# Substitutions in a minibinder against an Activator of Hsp90 ATPase homologue

The target was the Activator of Hsp90 ATPase homologue 1/2-like C-terminal domain-containing protein from Bacteroidota.

Target sequence: MPNIHHFILIGSSKEKVFDALSSQSGLSAWWTPHTKTSSELGSIARFSFGPEYFKDMKITKLRPFEEVQWQCIAGAQEWIGTTITFQLISGNKEVLRKMHPEIEGQIEQLVYDSGTLLMFHHEGWSSYSPMFAECNYTWGQFLRSLKLLCETGKGKPWPHQHRI

Starting minibinder sequence: KKFEFRSGGFFYEIFYSYSGGKYHLLFRAYFGDNVVEKFFIFTEEEIEKHRSWYSEYDDLNEEEFFRALFHLFFFFR

The predicted pose of the binder on its target:
Amino acid sequence: MPNIHHFILIGSSKEKVFDALSSQSGLSAWWTPHTKTSSELGSIARFSFGPEYFKDMKITKLRPFEEVQWQCIAGAQEWIGTTITFQLISGNKEVLRKMHPEIEGQIEQLVYDSGTLLMFHHEGWSSYSPMFAECNYTWGQFLRSLKLLCETGKGKPWPHQHRI
Amino acid sequence: KKFEFRSGGFFYEIFYSYSGGKYHLLFRAYFGDNVVEKFFIFTEEEIEKHRSWYSEYDDLNEEEFFRALFHLFFFFR
């Protein structure tokens, strides 16, 4: 089954990145301002993009500072049943380079000596559809919005993600 | 009127006109050799429902509004 996969290095602590991935204020700042969540394991978060256009995501994993996982249970038909996973690994440049040499270009761009690697997966797609291809691109934009939020305090959430 | 943009390596066009009290939208996508088109007809009330949804985005320009509609209607159905 197709899988969207992104690695993004964020010049911030894993605690700050985890808060951005789990809290209503955090999610609202980088993904969509119309976010409703209690931030509890097993609860359903609603992410809205327009009138009657939403994604309901069940929080299936919530491991402090390490992992957030959602399963789509309602909204866009192609999203229903798919799983989104955010995994965090923090360390200095030497540790990150040894563990993930494939992100050397991002490591070189770190302003500080350390950062948090976000490993992103959106799994369970039924095909390489046009929506899959568009989401693959826009997930890249939104993950850079998350990076911008964590590094500067201000993201570029929907519908401004193209400005990233 | 016409707007065009690129996303994910694909080219997209938006055509719209106002006739008979309604907005006529054509969304066109170029996926390699395949051209996919979707047509929508909206009342002023339906368009305003979407504009008011984004009212807290005071700096949202007309092109950005129609790009948002493209993403919602072309992909969400």

Nothing here rests on a binding measurement, as every structure and outcome was predicted by computation.

## 1. W53F+E64D

W53F+E64D was predicted to be helpful. In the binder's first helix, Phe53 covered the same target patch as the larger tryptophan, His34 and Ser48 through Pro51, and added a hydrogen bond from its backbone to His34. In the second helix, the shorter Asp64 stopped packing against target His162 but kept the hydrogen bond to it and the salt bridge to target Arg163. Smaller side chains apparently sufficed, though neither could be credited separately. Both were carried forward.

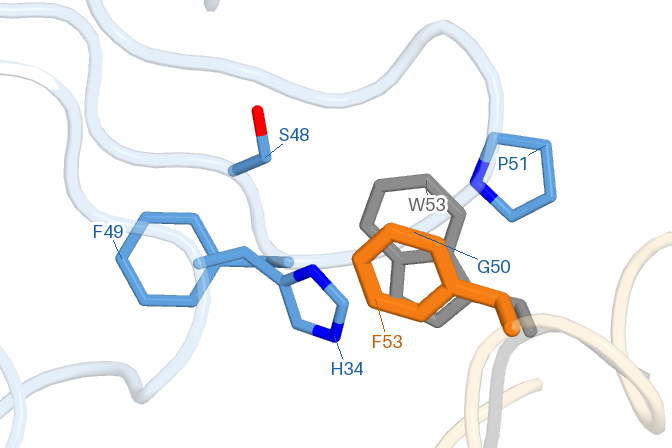
W53F beside target His34 and Ser48 through Pro51, with the old side chain gray, the new one orange and target residues blue. The close-ups each come from a single predicted structure, whose polar contacts are dashed; some don't hold up in repeat predictions, and the text doesn't count them.

## 2. Y30F+R77I

The prediction for Y30F+R77I was harmless, with no advantage over the best design so far. Binder position 30, in the third strand, had no lasting target contact with either ring. Terminal Ile77 rested against target Tyr53, which arginine had only grazed. Binder Tyr57 gained a hydrogen bond to the backbone of target Pro33, while binder Tyr54 lost its bond to target Trp158. These changes may have cancelled, and the pair was not kept.

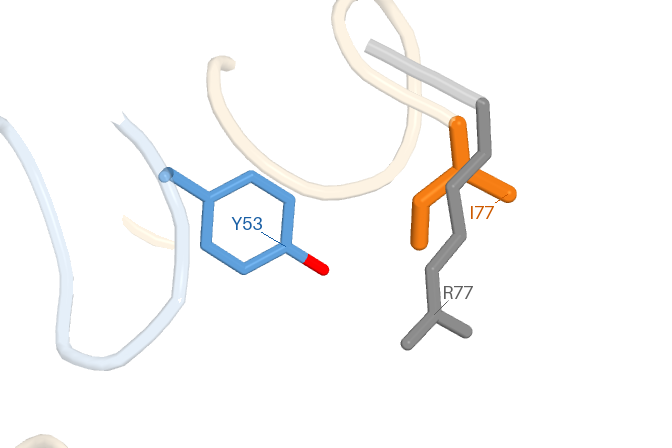
R77I next to target Tyr53.

## 3. R28S+R77I

R28S+R77I was predicted to be harmful and was dropped. Binder Ile77 again met target Tyr53, as in the harmless design 2, so suspicion fell on R28S. Neither residue at this third-strand position steadily touched the target, yet binder Phe31 lost target Pro130 and binder Phe75 lost target Met131. Arg28 may have supported the interface indirectly through the binder's fold.

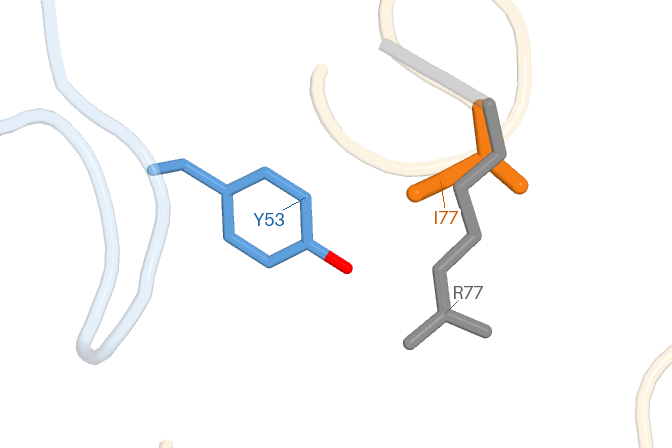
The R77I substitution with target Tyr53.

## 4. G8A+D58E+L72V

Together, G8A+D58E+L72V were predicted to be helpful. Both loop substitutions turned glancing contacts into packing: the methyl group of Ala8 reached target Glu134 and Tyr137, and the longer Glu58 reached target His160. In the second helix, Val72 retained target Tyr53 and Trp158 but gave up Phe49.

Binder Tyr12, Leu60 and Phe76 also settled against target Glu134, His160 and Met131, respectively. This broader packing plausibly outweighed the loss of binder Tyr54's hydrogen bonds to target Trp158 and the Phe49 backbone. All three substitutions joined the best design so far.

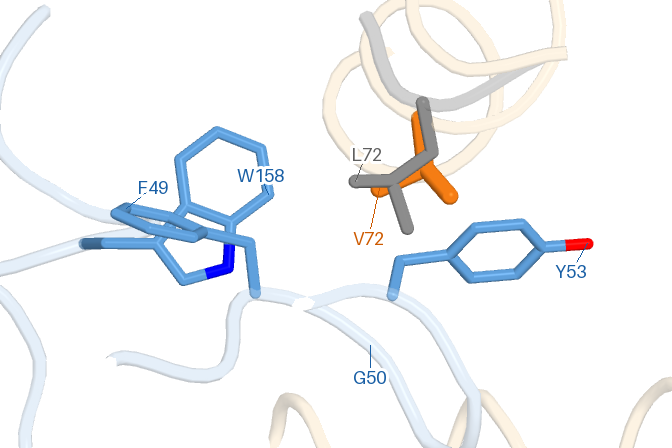
L72V among target Phe49, Gly50, Tyr53 and Trp158.

## 5. F10Y+D64E

A harmful effect was predicted for F10Y+D64E. Tyr10, in the binder's second strand, lay against target Ala133 as phenylalanine had, and the restored Glu64 matched aspartate's contacts with target His162 and Arg163. Binder Glu58 and Asp59 even gained polar contacts with that arginine. The contacts did not explain the decline, and neither substitution was retained.

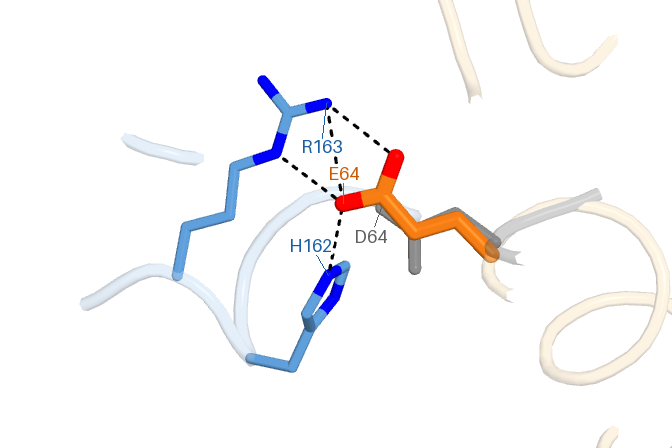
D64E alongside target His162 and Arg163.

## 6. L60I+R77I

L60I+R77I was predicted to be harmless but brought no gain. Loop residue Ile60, branched closer to the backbone than leucine, held target His160 and lost Pro159. Ile77 only brushed target Tyr53, against which binder Arg77 now packed. Binder Phe76 lost target Met131, but renewed contact between binder Tyr54 and target Trp158 may have compensated. The best design so far stood.

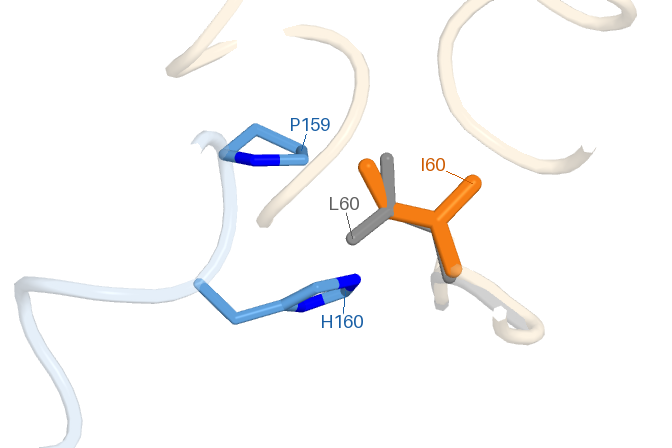
L60I near target Pro159 and His160.

## 7. Y12H+F15D+F31D

Y12H+F15D+F31D came out as harmful in the prediction and was discarded. In the binder's sheet, Tyr12 had hydrogen-bonded to and packed against target Glu134, and Phe31 had covered target Pro130. Neither the shorter His12 nor the charged Asp31 maintained a contact. Position 15 had no steady target contact before or after, although aspartate generally suits strands poorly. Lost aromatic packing and a weakened sheet were both possible causes.

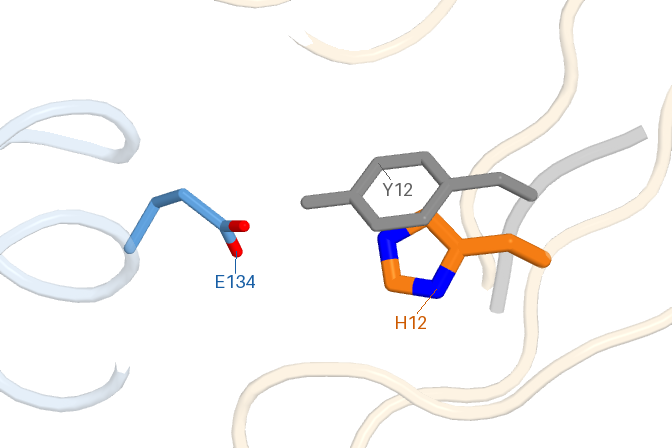
Y12H beside target Glu134.

## 8. Y16M+F75Y+R77I

Y16M+F75Y+R77I was predicted to be harmless. Strand position 16 stayed out of the interface, but the binder's C-terminal end rearranged. Tyr75 moved from target Pro130, Met131 and Glu134 to Tyr53, while binder Phe76 took over at Pro130 and Glu134. Ile77 nestled among target Phe49, Tyr53, Thr138, Phe142 and Trp158, its backbone hydrogen-bonding to Tyr53 and Lys55. One hydrophobic arrangement seemed to replace another of similar worth, and it was not adopted.

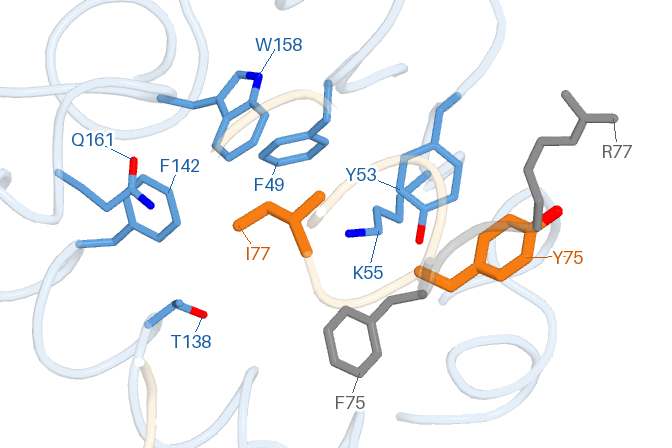
R77I and F75Y, with the old binder laid onto the new pose, among target residues including Phe49, Tyr53, Lys55, Phe142 and Trp158.

## 9. S7E+F31G

The pair S7E+F31G was predicted to be very harmful and was rejected. Ser7, in the binder's first strand, had hydrogen-bonded to target Glu134, whereas Glu7 put a negative charge beside that acid. Binder Tyr12 lost its bond to Glu134 too. Gly31 had no side chain to cover target Pro130 and may have loosened its strand. Repulsion and lost packing could each have contributed.

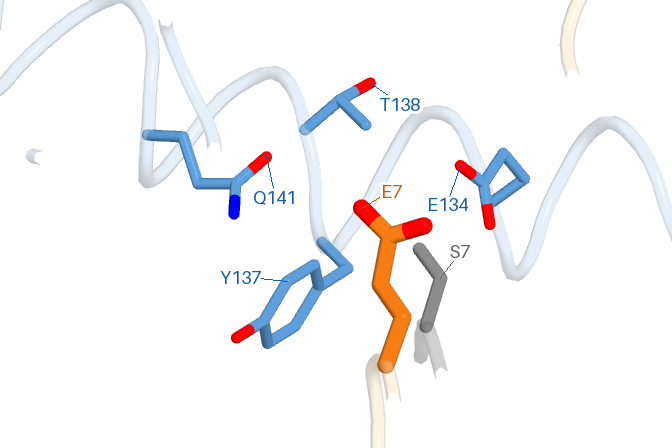
S7E with target Glu134, Tyr137, Thr138 and Gln141.

## 10. S7N+F75W

For S7N+F75W, the predicted effect was harmless. The neutral amide of Asn7 preserved the hydrogen bond to target Glu134 and added packing there and on Tyr137. Trp75 occupied phenylalanine's place over target Pro130, Met131 and Glu134. Each replacement thus seemed able to do its predecessor's job. Farther away, binder Leu60 lost its packing, while binder Asn61 and Asp64 gained hydrogen bonds to target Arg163 and His160, respectively. Nothing was carried forward.

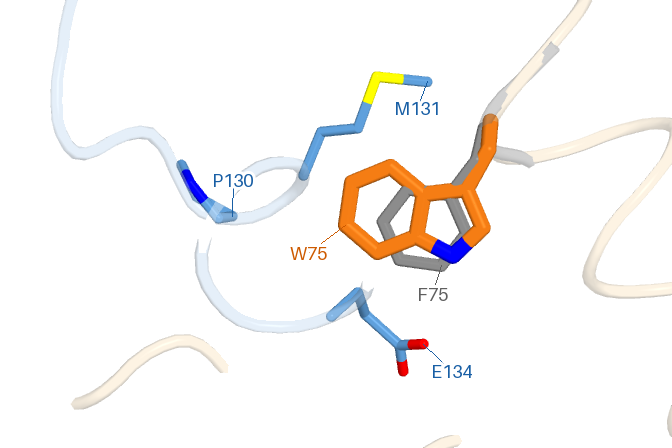
F75W against target Pro130, Met131 and Glu134.

## 11. R67N+F75Y

R67N+F75Y was predicted to be harmful, so it was set aside. The long Arg67 of the binder's second helix had lain against target His162, which asparagine scarcely reached. Tyr75 this time stayed on target Pro130, Met131 and Glu134, bringing a hydroxyl to a partly nonpolar patch. Binder Tyr12 and Leu60 lost packing on target Glu134 and His160, respectively. Thinner packing was a plausible cause, but neither substitution was isolated.

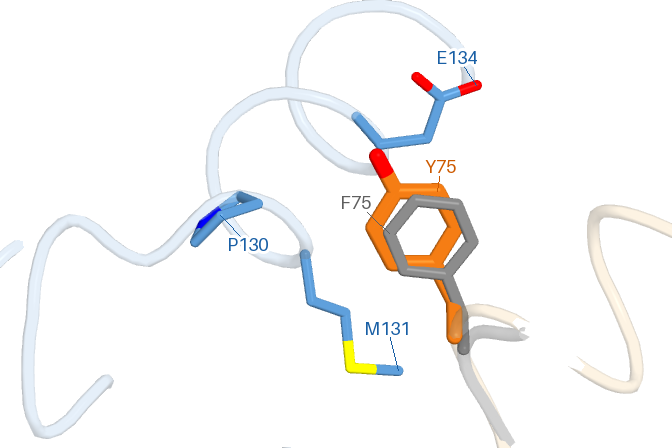
F75Y beside target Pro130, Met131 and Glu134.

## 12. E58L+F73P

A severely harmful effect was predicted for E58L+F73P. Leu58 touched target His160 just as glutamate had, whereas Pro73 lost the aromatic contact with target Tyr53. Proline also lacks the backbone amide hydrogen used in helical bonding, so distortion of the binder's second helix was a reasonable inference, although a cost from Leu58 could not be excluded. Neither was kept.

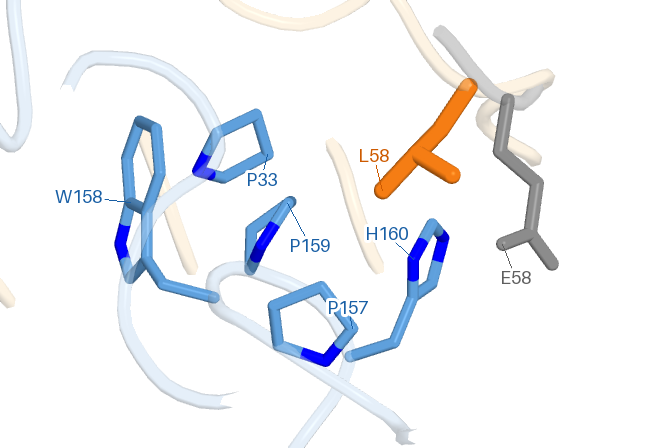
E58L near target Pro33 and Pro157 through His160.

## 13. Y12R+F53V+E56L

Y12R+F53V+E56L was predicted to be strongly harmful and went no further. Val53 kept only target Gly50 and Pro51, leaving His34, Ser48 and Phe49. Arg12 exchanged tyrosine's hydrogen bond and packing for a salt bridge with target Glu134, and nearby binder Ala8 and Phe10 lost contacts. Loop position 56 only skimmed target His34 with either residue. The new charge pair apparently could not make up for the missing rings.

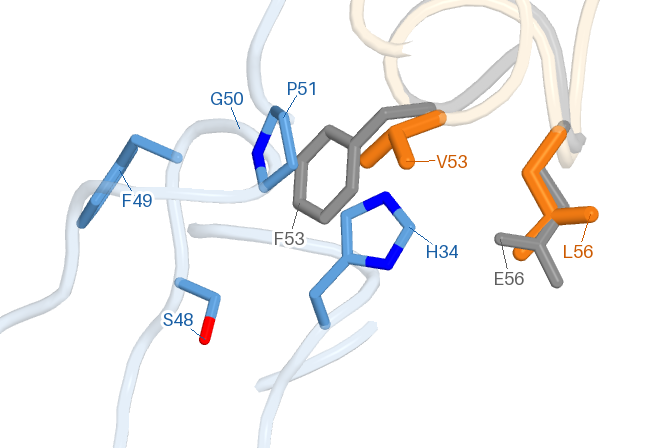
F53V and E56L with target His34 and Ser48 through Pro51.

## 14. S7K+F76G

The prediction marked S7K+F76G as very harmful, and it was not retained. Lys7 formed a salt bridge with target Glu134, but binder Ala8 and Tyr12 stopped packing on that residue. In the terminal loop, Phe76 had spanned target Phe49, Tyr53 and Met131, while glycine hardly reached Tyr53. Uncovering this hydrophobic patch probably cost much, and crowding by lysine may have added to it.

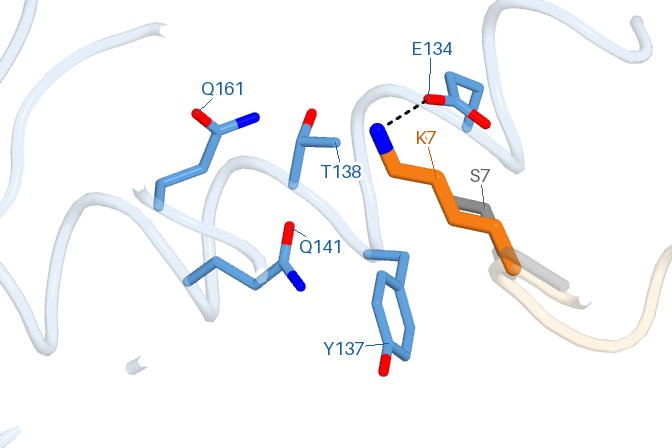
S7K among target Glu134, Tyr137, Thr138, Gln141 and Gln161.

## 15. D59P+H71M

D59P+H71M was predicted to be helpful, and both substitutions were carried forward. Pro59 remained at the fringe of target His160, Met71 leaned on target Trp158 as histidine had, and binder Phe10 gained target Pro130. Such small contact changes left the reason uncertain. Proline may have stiffened the loop between the binder's helices, and flexible, nonpolar methionine may have fitted the tryptophan ring better.

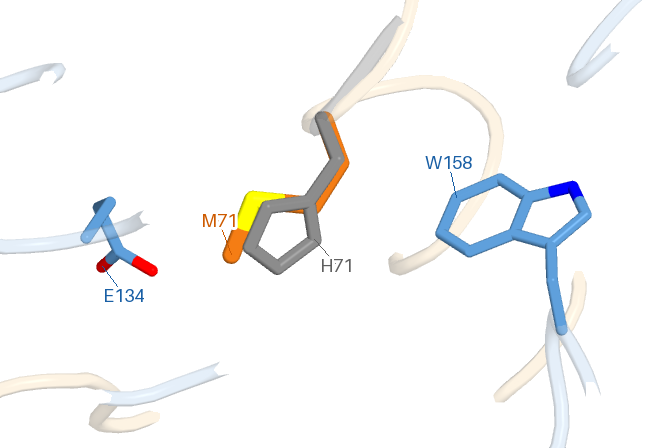
H71M beside target Glu134 and Trp158.

## 16. S7V+F10L

Compared with the best design so far, S7V+F10L was predicted to be harmful. Val7 touched target Tyr137 but had no hydroxyl to bond with Glu134, and binder Tyr12 also lost its bond to that acid. Leu10 failed to hold target Pro130 and Ala133, which the phenyl ring had covered. The sheet appeared to lose both polar and nonpolar support, and the pair was dropped.

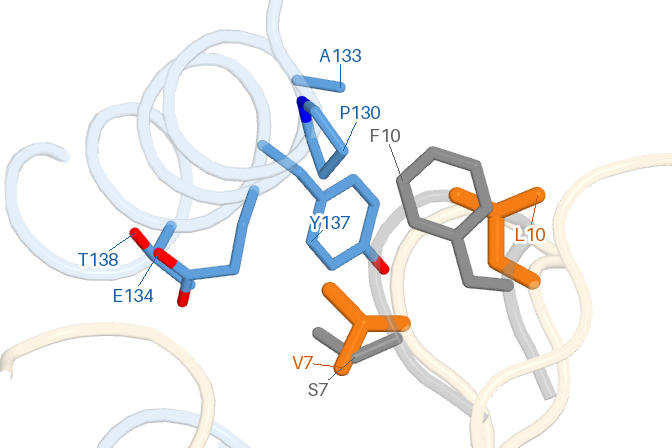
S7V and F10L with target Pro130, Ala133, Glu134, Tyr137 and Thr138.

## 17. F53T+Y54S+V72A

F53T+Y54S+V72A was predicted to be highly harmful and was rejected. Each substitution shrank a helical side chain. Thr53 lost target Ser48 and Phe49 despite a backbone hydrogen bond to His34, Ser54 kept only some of tyrosine's faint contacts, and Ala72 lost target Trp158. Binder Glu56 and Tyr57 also let go of target His34. The helices probably had too little bulk left to fill the interface.

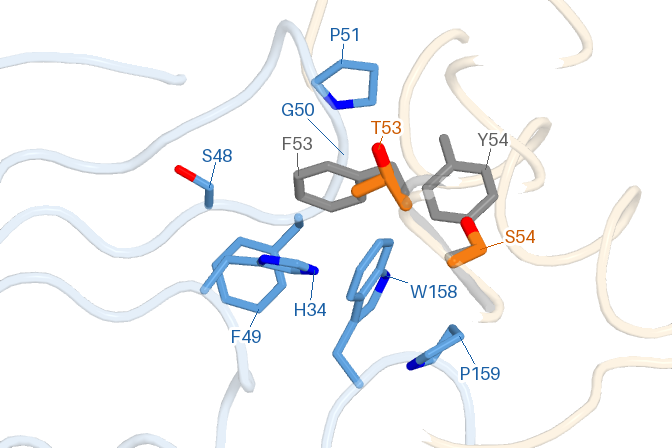
F53T and Y54S near target His34, Ser48 through Pro51, Trp158 and Pro159.

## The resulting binder

Design 15 was the best overall and was predicted to be far better than the start. It carried G8A+W53F+D58E+D59P+E64D+H71M+L72V, and its interface was modelled with confidence.

Final sequence: KKFEFRSAGFFYEIFYSYSGGKYHLLFRAYFGDNVVEKFFIFTEEEIEKHRSFYSEYEPLNEEDFFRALFMVFFFFR

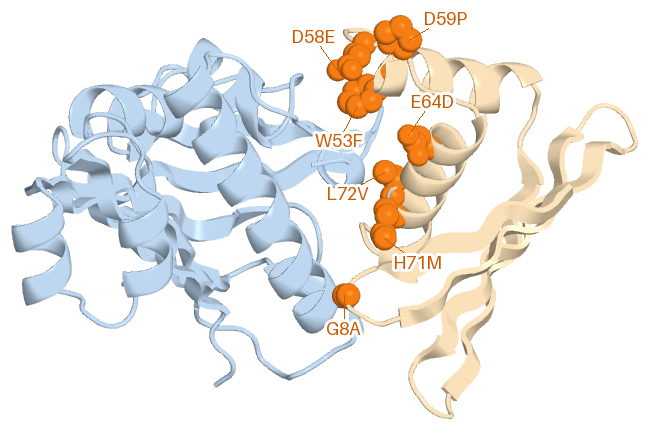
The whole final complex, with the target pale blue, the binder pale orange and side chains that differ from the start as orange spheres.

## What the predictions favored

Because substitutions came in groups, preferences at single positions remained inferences. Around target Glu134, the predictions favored neutral hydrogen-bond donors on the binder: serine or asparagine at 7 and tyrosine at 12, with alanine at 8 packing alongside. Aromatic rings at binder positions 10, 31 and 75 suited the neighboring target surface of Pro130, Met131 and Ala133.

Target His34 and Ser48 through Pro51 favored a ring at binder position 53, where phenylalanine was enough. The target's aromatic Phe49, Tyr53 and Trp158 were matched by nonpolar binder residues Ala68, Met71, Val72, Phe73 and Phe76. Along the target's C-terminal stretch, Pro159 to Arg163, the favored binder offered packing from Glu58, Leu60 and Arg67 and a salt bridge from Asp64, with proline in the loop at 59.

The predictions disfavored designs that put an acid beside target Glu134, proline within the second helix, or small or charged residues in place of the phenylalanine and tyrosine rings at the interface. New salt bridges did not rescue designs that had given up that aromatic packing.